# Side-chain replacements in a minibinder against a staphylococcal TetR-type protein

The target is an HTH tetR-type domain-containing protein from Staphylococcus.

Target sequence: MASYQRKTNSTRRHIKEAIVRLLKNYRFDALTINQIIEDAEITRSTFYRYYEDKYDLLEEIENEVIEKINEQRENLLTSVEDIGSIDEQSILSLFNSLQDYAEIIQILLSEHGDSSFEMKLRNEIGKRVKMMESHLSISPVRKAFMLDIQLSILIRTFQFWTDNQTENEEIAKIVRDILLHGMRHTLLSEE

Starting binder sequence: SPELEELADEEYRAYQRLFLAPLFNPNPDNPERQAEIQRLEREFDAAYERLRRQRRLDRRRRRQ

Computed backbone of the complex, before any changes:
């Protein structure tokens, strides 16, 4: 299987694990290939067999994270008999399915990671959400603003969830109150 | 009023489904998925208009 080949290449995996460890203490911009190969316990020539530079490595990690997110979105969608059964608990189920990636996602979104990563996430998910824009009868300004920020709210909720996983019921309430009720109120003004 | 509360609940549920379902759809070109989303859109539009109609009626009653 293609996904198993990506997962089972132990040298690539060791290199990726090394950079994740290093990013806990160092900004990506400050990392050197020497630090990466020392942590991964490989030679410089071995590193260059797989990657042209550290940016190539980071891009591969980001693409794998996005691929995993999309895989879990599809798994949750296919696990329901009716797409209308999806609710705010489904968002928490998606977050839980991403637990093994929570640390790298947090690092990529942080000051240590990649300032463009949030935009990559928005571009991957946001194109699909923009379908609602054409069917809502609301102010164009409100529509544009709310569709633009809804993905930021989801990303921030995920970040909060990673530090507060025992608080699932409160997080579900926050999602319902802010993301569903608050956005509905703004999008569907009764004036 | 109980009628407004019931209609508001129906509109909220239809909105909720329409808002959430696309977030879980990584393959927007799938025709089955497109048809499901379009059904949710129609359900929301209908619930929204029923609620708006009832709100207008209640405003007229209060003015009388």
């Amino acid at each position: 299987m293609a996904s198993y080949q990506r997962k089972t290449n132990s040298t690539r995996r060791h290199i990726k694990e090394a950079i994740v460890r290093l990013l806990k203490n160092y900004r990506f911009d400050a990392l050197t290939i020497n630090q990466i190969i020392e942590d991964a316990e490989i030679t410089r020539s071995t590193f260059y067999r797989y990657y042209e530079d550290k940016y190539d490595l980071l891009e591969e990690i980001e693409n794998e994270v996005i691929e995993k997110i999309n895989e879990q979105r599809e798994n949750l969608l296919t696990s329901v008999e009716d797409i209308g059964s999806i609710d705010e608990q489904s968002i928490l189920s998606l977050f839980n399915s991403l637990q093994d990636y929570a640390e790298i996602i947090q690092i990529l979104l942080s000051e240590h990671g990649d300032s463009s990563f949030e935009m990559k996430l928005r571009n991957e998910i946001g194109k699909r959400v923009k379908m609602m824009e054409s069917h809502l009868s609301i102010s164009p300004v409100r529509k544009a603003f709310m569709l633009d920020i809804q993905l930021s709210i989801l990303i921030r909720t995920f970040q909060f969830w990673t530090d507060n996983q025992t608080e699932n019921e409160e997080i579900a309430k926050i999602v319902r109150d802010i993301l569903l009720h608050g956005m509905r109120h703004t999008l569907l003004s009764e004036e | 009023s109980p009628e407004l509360e019931e209609l508001a609940d129906e509109e909220y549920r239809a909105y909720q489904r329409l808002f959430l379902a696309p977030l879980f759809n990584p393959n927007p070109d799938n025709p089955e998925r497109q048809a499901e989303i379009q059904r949710l859109e129609r359900e929301f539009d209908a619930a929204y208009e029923r609620l708006r109609r009832q709100r207008r009626l209640d405003r007229r009653r209060r003015r009388q």

All structures and outcomes here are computed rather than measured, and real binding may differ.

## 1. Positions 23 and 28

Judged against the starting design, the first parent, a variant changing leucine 23 to histidine and proline 28 to valine has a looser predicted hold on the target. Leu23, in the binder's first helix, originally touches target Leu154 and makes a backbone hydrogen bond to Arg73, while the loop residue Pro28 rests on target Arg128. The variant has no reliable pose, but added polarity or a less rigid loop could be responsible.

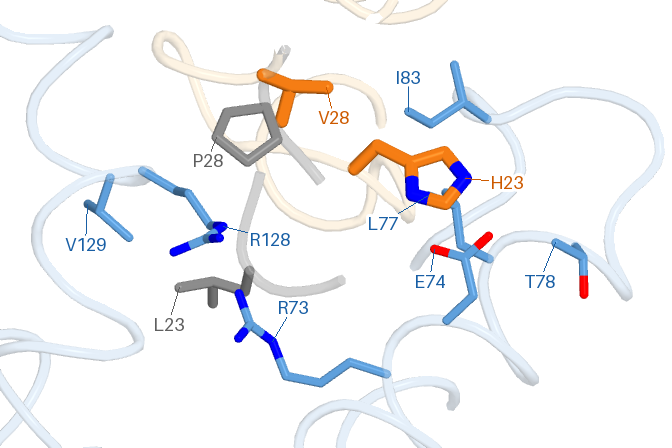
Leucine 23 to histidine and proline 28 to valine are overlaid on the parent's pose near target Arg73, Arg128 and Val129, with old side chains gray, new ones orange and target residues blue. Throughout, dashed lines are the polar contacts of just the one model drawn; some don't hold up in repeat predictions, and the text doesn't count them.

## 2. Positions 17, 19 and 24

Engineered into the parent together, arginine 17 to threonine, phenylalanine 19 to leucine and phenylalanine 24 to arginine loosen predicted binding. In the parent's first helix, Arg17 touches target Gly84, Phe19 lies against target Gln150 and Leu180, and Phe24 occupies a pocket lined by target Leu76, Leu77, Ile86, Ser90, Ile91 and Leu94. The variant cannot be placed with confidence. Burying a charge in that pocket is plausibly costly, although no replacement is isolated.

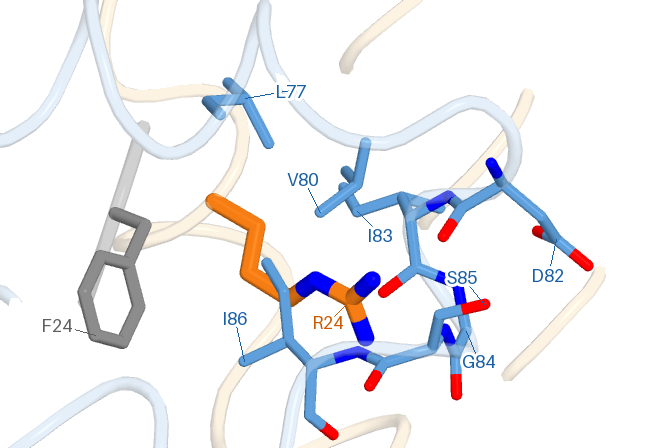
Phenylalanine 24 to arginine is overlaid on the parent's pose near target Leu77, Ile83 and Ile86.

## 3. Position 55

Per the model, arginine 55 to lysine probably leaves recognition of the target intact. In the binder's second helix, Arg55 sits near the like charge of target Arg184, whereas Lys55 forms a salt bridge with target Glu190. The more attractive pairing brings no clear gain, perhaps because water weakens charge interactions at the interface edge. Arginine is retained.

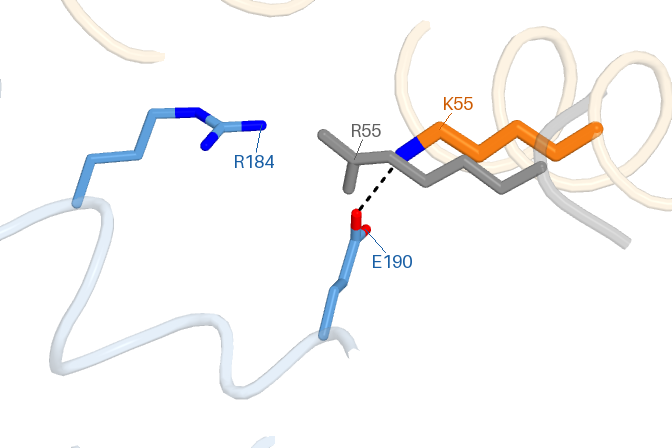
Arginine 55 to lysine is shown with target Arg184 and Glu190.

## 4. Positions 26 and 36

Combining proline 26 to alanine with glutamate 36 to glutamine is predicted to be favorable for binding, and both are carried forward. The binder's loop residue Pro26 touches target Asn70, Arg73 and Glu74 and makes a backbone hydrogen bond to Arg128; Ala26 keeps only Asn70. In the second helix, Gln36 meets target Ile83 as the glutamate does, and binder Leu40 now joins it. Removing a negative charge near this acidic target loop may help, but the contacts do not clearly explain the gain.

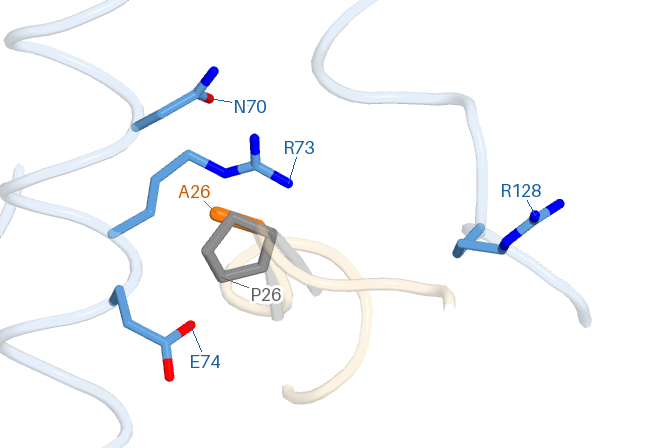
Proline 26 to alanine is shown with target Asn70, Arg73, Glu74 and Arg128.

## 5. Position 24

For phenylalanine 24 to tryptophan, the prediction in brief is much worse. Binder Phe24 reaches target Ile91 and Leu94 within its hydrophobic pocket, whereas the tryptophan variant yields no dependable pose. This is the only replacement, so the loss belongs to it. The larger indole ring probably exceeds the available space.

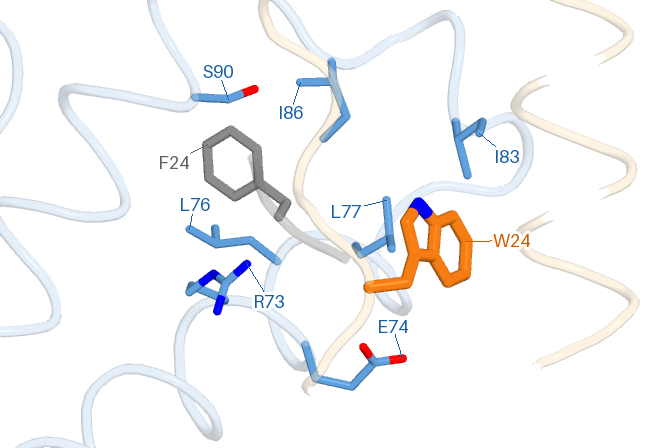
Phenylalanine 24 to tryptophan is overlaid on the parent's pose near target Leu76, Leu77, Ile86 and Ser90.

## 6. Positions 21 and 23

Judged against the parent, the variant with alanine 21 to tryptophan and leucine 23 to methionine has a far looser predicted hold. Binder Ala21 lies against target Ile83, and binder Leu23 against target Val129. The new binding geometry is uncertain. Tryptophan may crowd a site suited to a methyl group, though the flexible methionine could also contribute.

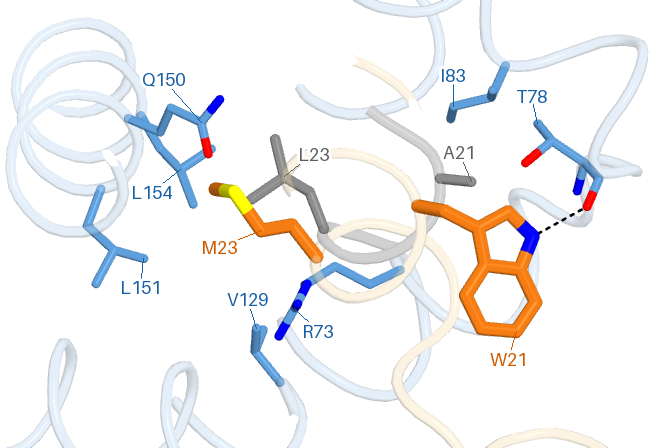
Alanine 21 to tryptophan and leucine 23 to methionine are shown with target Ile83, Val129 and Leu154.

## 7. Position 25

Introduced into the parent, asparagine 25 to aspartate tightens predicted binding and is carried forward. This binder loop residue keeps its backbone hydrogen bond to target Arg73 and now lies against target Arg128, forming a salt bridge. Binder Pro22 also gains contact with target Arg128 and Met132. Adding charge with little change in shape appears to outweigh the nearby like charge of target Glu74 and the loss of contact between binder Leu23 and target Val129.

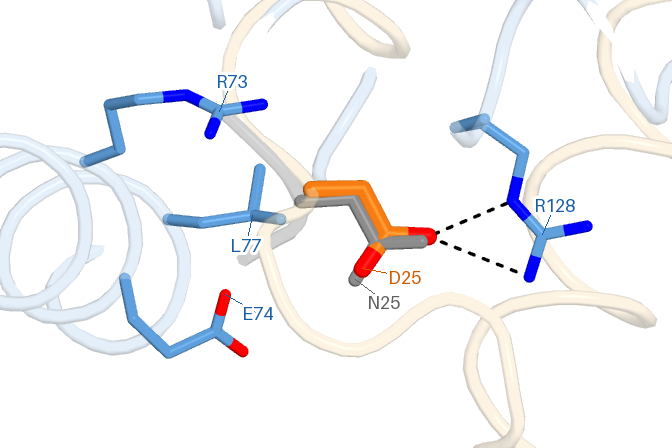
Asparagine 25 to aspartate is shown with target Arg73, Glu74 and Arg128.

## 8. Positions 18, 24 and 28

Per the model, the combination of leucine 18 to asparagine, phenylalanine 24 to tryptophan and proline 28 to aspartate probably impairs recognition severely. In the parent, Leu18 covers target Met132, Phe24 fills its pocket, and Pro28 rests on target Lys127, Arg128 and Met131. No trustworthy pose emerges. Tryptophan 24 is highly damaging alone in variant 5, so little can be inferred about the other replacements.

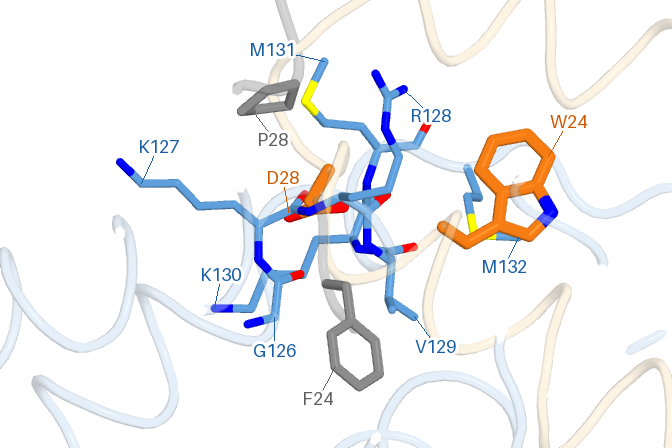
Phenylalanine 24 to tryptophan and proline 28 to aspartate are overlaid on the parent's pose, with target Lys127, Arg128 and Met131.

## 9. Position 19

Phenylalanine 19 to serine is predicted to be about neutral for binding. The binder's ring contacts target Gln150, Leu179, Leu180 and Met183, whereas serine touches Met146 and hydrogen-bonds to Gln150. Elsewhere, binder Asp45 gains a hydrogen bond to target Ser137, while binder Glu11 and Tyr15 lose target Arg184. The new polar contacts may offset the lost packing. The parent keeps phenylalanine.

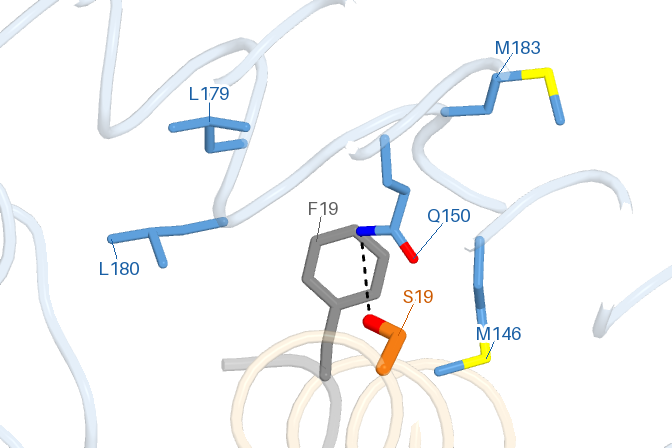
Phenylalanine 19 to serine is shown with target Met146, Gln150 and Leu180.

## 10. Positions 12 and 22

For tyrosine 12 to phenylalanine with proline 22 to leucine, the prediction in a word is better, and both enter the parent. Without the hydroxyl, binder Phe12 keeps the same target partners, Leu180, His181 and Arg184. Binder Leu22 adds target Val129 to the proline's contacts with Arg128 and Met132, and the salt bridge to target Arg184 passes from binder Glu11 to Asp9. Leucine may improve both packing and helix regularity, but its share of the gain is unresolved.

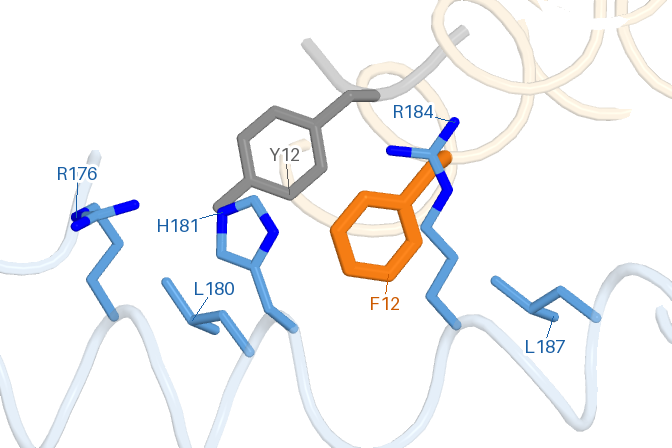
Tyrosine 12 to phenylalanine is shown with target Leu180, His181 and Arg184.

## 11. Position 19

Judged against the parent, the phenylalanine 19 to lysine variant has a far looser predicted hold. Binder Phe19 now lies among target Val129, Gln150 and Leu180, and with lysine the complex cannot be modelled reliably. Since serine is tolerated in an earlier parent, losing the ring is unlikely to be the whole cause. A long, charged side chain in largely nonpolar surroundings is the likelier problem.

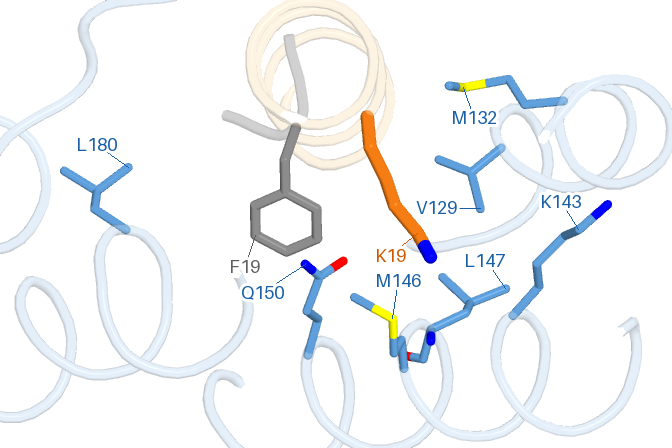
Phenylalanine 19 to lysine is shown with target Val129, Gln150 and Leu180.

## 12. Positions 23 and 41

Built into the parent, leucine 23 to glutamine and glutamate 41 to aspartate greatly loosen predicted binding. Binder Gln23 keeps the backbone hydrogen bond to target Arg73 but trades Val129 and Leu154 for Ile125. In the second helix, the shorter Asp41 loses the hydrogen bond to target His135 and touches Leu136 instead. Binder Tyr15 and Leu18 also leave target Met132. Either replacement could drive this apparent loss of fit.

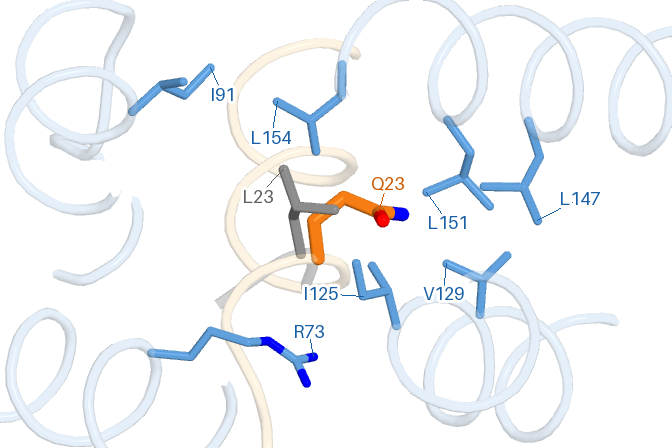
Leucine 23 to glutamine is shown with target Arg73, Ile125, Val129 and Leu154.

## 13. Positions 22 and 33

Per the model, leucine 22 to alanine with arginine 33 to glutamate probably impairs recognition. Binder Ala22 still meets target Arg128, Val129 and Met132, but offers less surface. At position 33, in the binder's second helix, a salt bridge with target Glu74 becomes a pairing of like charges, and contact with target Ile83 disappears. Both thinner packing and repulsion are plausible causes.

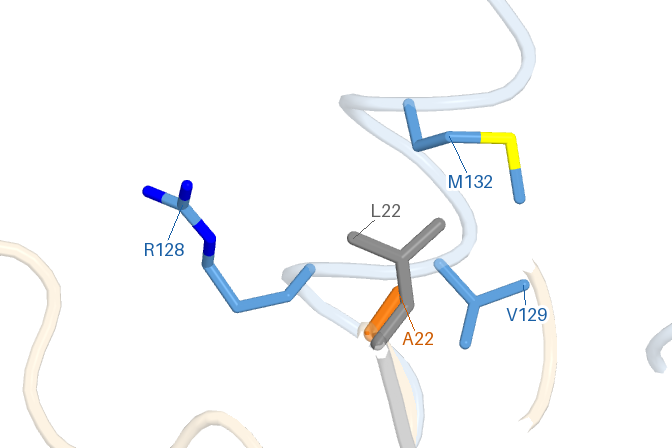
Leucine 22 to alanine is shown with target Arg128, Val129 and Met132.

## 14. Positions 23 and 27

Pairing leucine 23 to tryptophan with asparagine 27 to lysine is predicted to be unfavorable for binding. Binder Trp23 keeps the leucine's contacts, reaches target Ile91 and Leu179, and hydrogen-bonds to Gln150. In the binder's loop, Lys27 rests against target Glu74, which the asparagine only grazes. These added contacts do not explain the decline, and they show that a more extensive interface need not be predicted to bind better.

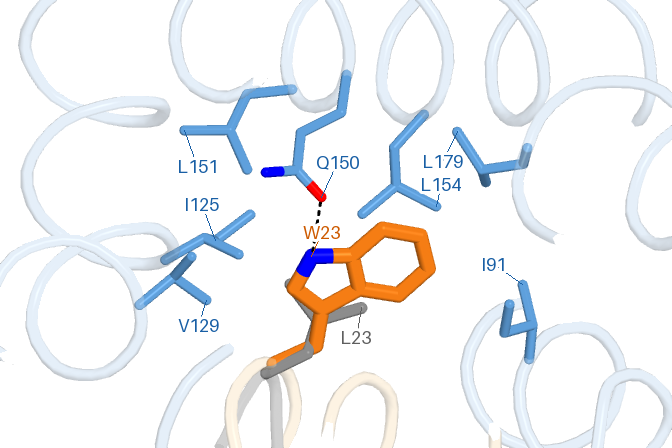
Leucine 23 to tryptophan is shown with target Ile91, Val129, Gln150 and Leu154.

## 15. Positions 11, 24 and 33

For glutamate 11 to tyrosine, phenylalanine 24 to leucine and arginine 33 to isoleucine together, the prediction is better, and all are kept. In the binder's first helix, Tyr11 lies against target Leu187 and Leu188, a nonpolar patch the glutamate hardly reaches. Binder Leu24 retains target Arg73, Leu76, Leu77 and Ile86 but no longer reaches Ser90, Ile91 or Leu94. Binder Ile33 stays on target Leu77 and gives up the Glu74 salt bridge. The tyrosine's packing may supply the gain, but the combination establishes only that the deep pocket contacts and that salt bridge are dispensable here.

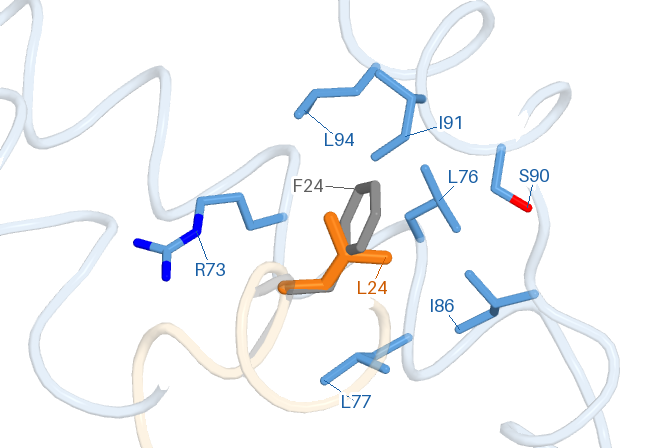
Phenylalanine 24 to leucine is shown with target Leu76, Leu77, Ile86, Ile91 and Leu94.

## Final design and target preferences

Variant 15 is the best design overall, with a confidently modelled interface and far better predicted binding than the start. Its new residues are Tyr11, Phe12, Leu22, Leu24, Asp25, Ala26, Ile33 and Gln36.

Final binder sequence: SPELEELADEYFRAYQRLFLALLLDANPDNPEIQAQIQRLEREFDAAYERLRRQRRLDRRRRRQ

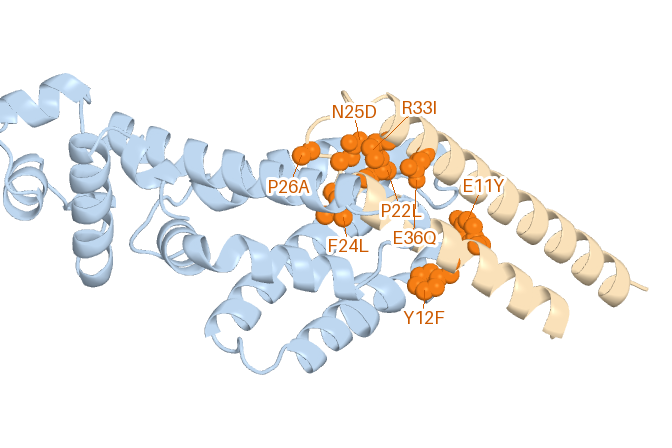
The final complex is shown with the target pale blue, the binder pale orange and side chains that differ from the start as orange spheres.

The predictions favor a largely hydrophobic face on the binder's first helix. Tyr11 and Phe12 cover the target surface from Leu180 to Leu188, Leu22 and Leu23 meet target Val129, and leucine or phenylalanine at position 24 sits against target Leu76, Leu77 and Ile86. Every variant that replaces Leu23 fares worse, although each carries another replacement. Binder position 19 accepts phenylalanine or serine beside target Gln150.

Around this core, the predictions favor aspartate at binder position 25, paired with target Arg128, which is the only gain traced to a single replacement. Alanine 26, isoleucine 33 and glutamine 36 are supported only in combination, and position 55 accepts arginine or lysine near target Glu190.

The clearest choices to avoid are tryptophan at binder position 24 and lysine at 19. With less certainty, the predictions also argue against arginine at 24, bulk at 21, polar side chains at 23, a negative charge at 33 and shortening Glu41 beside target His135.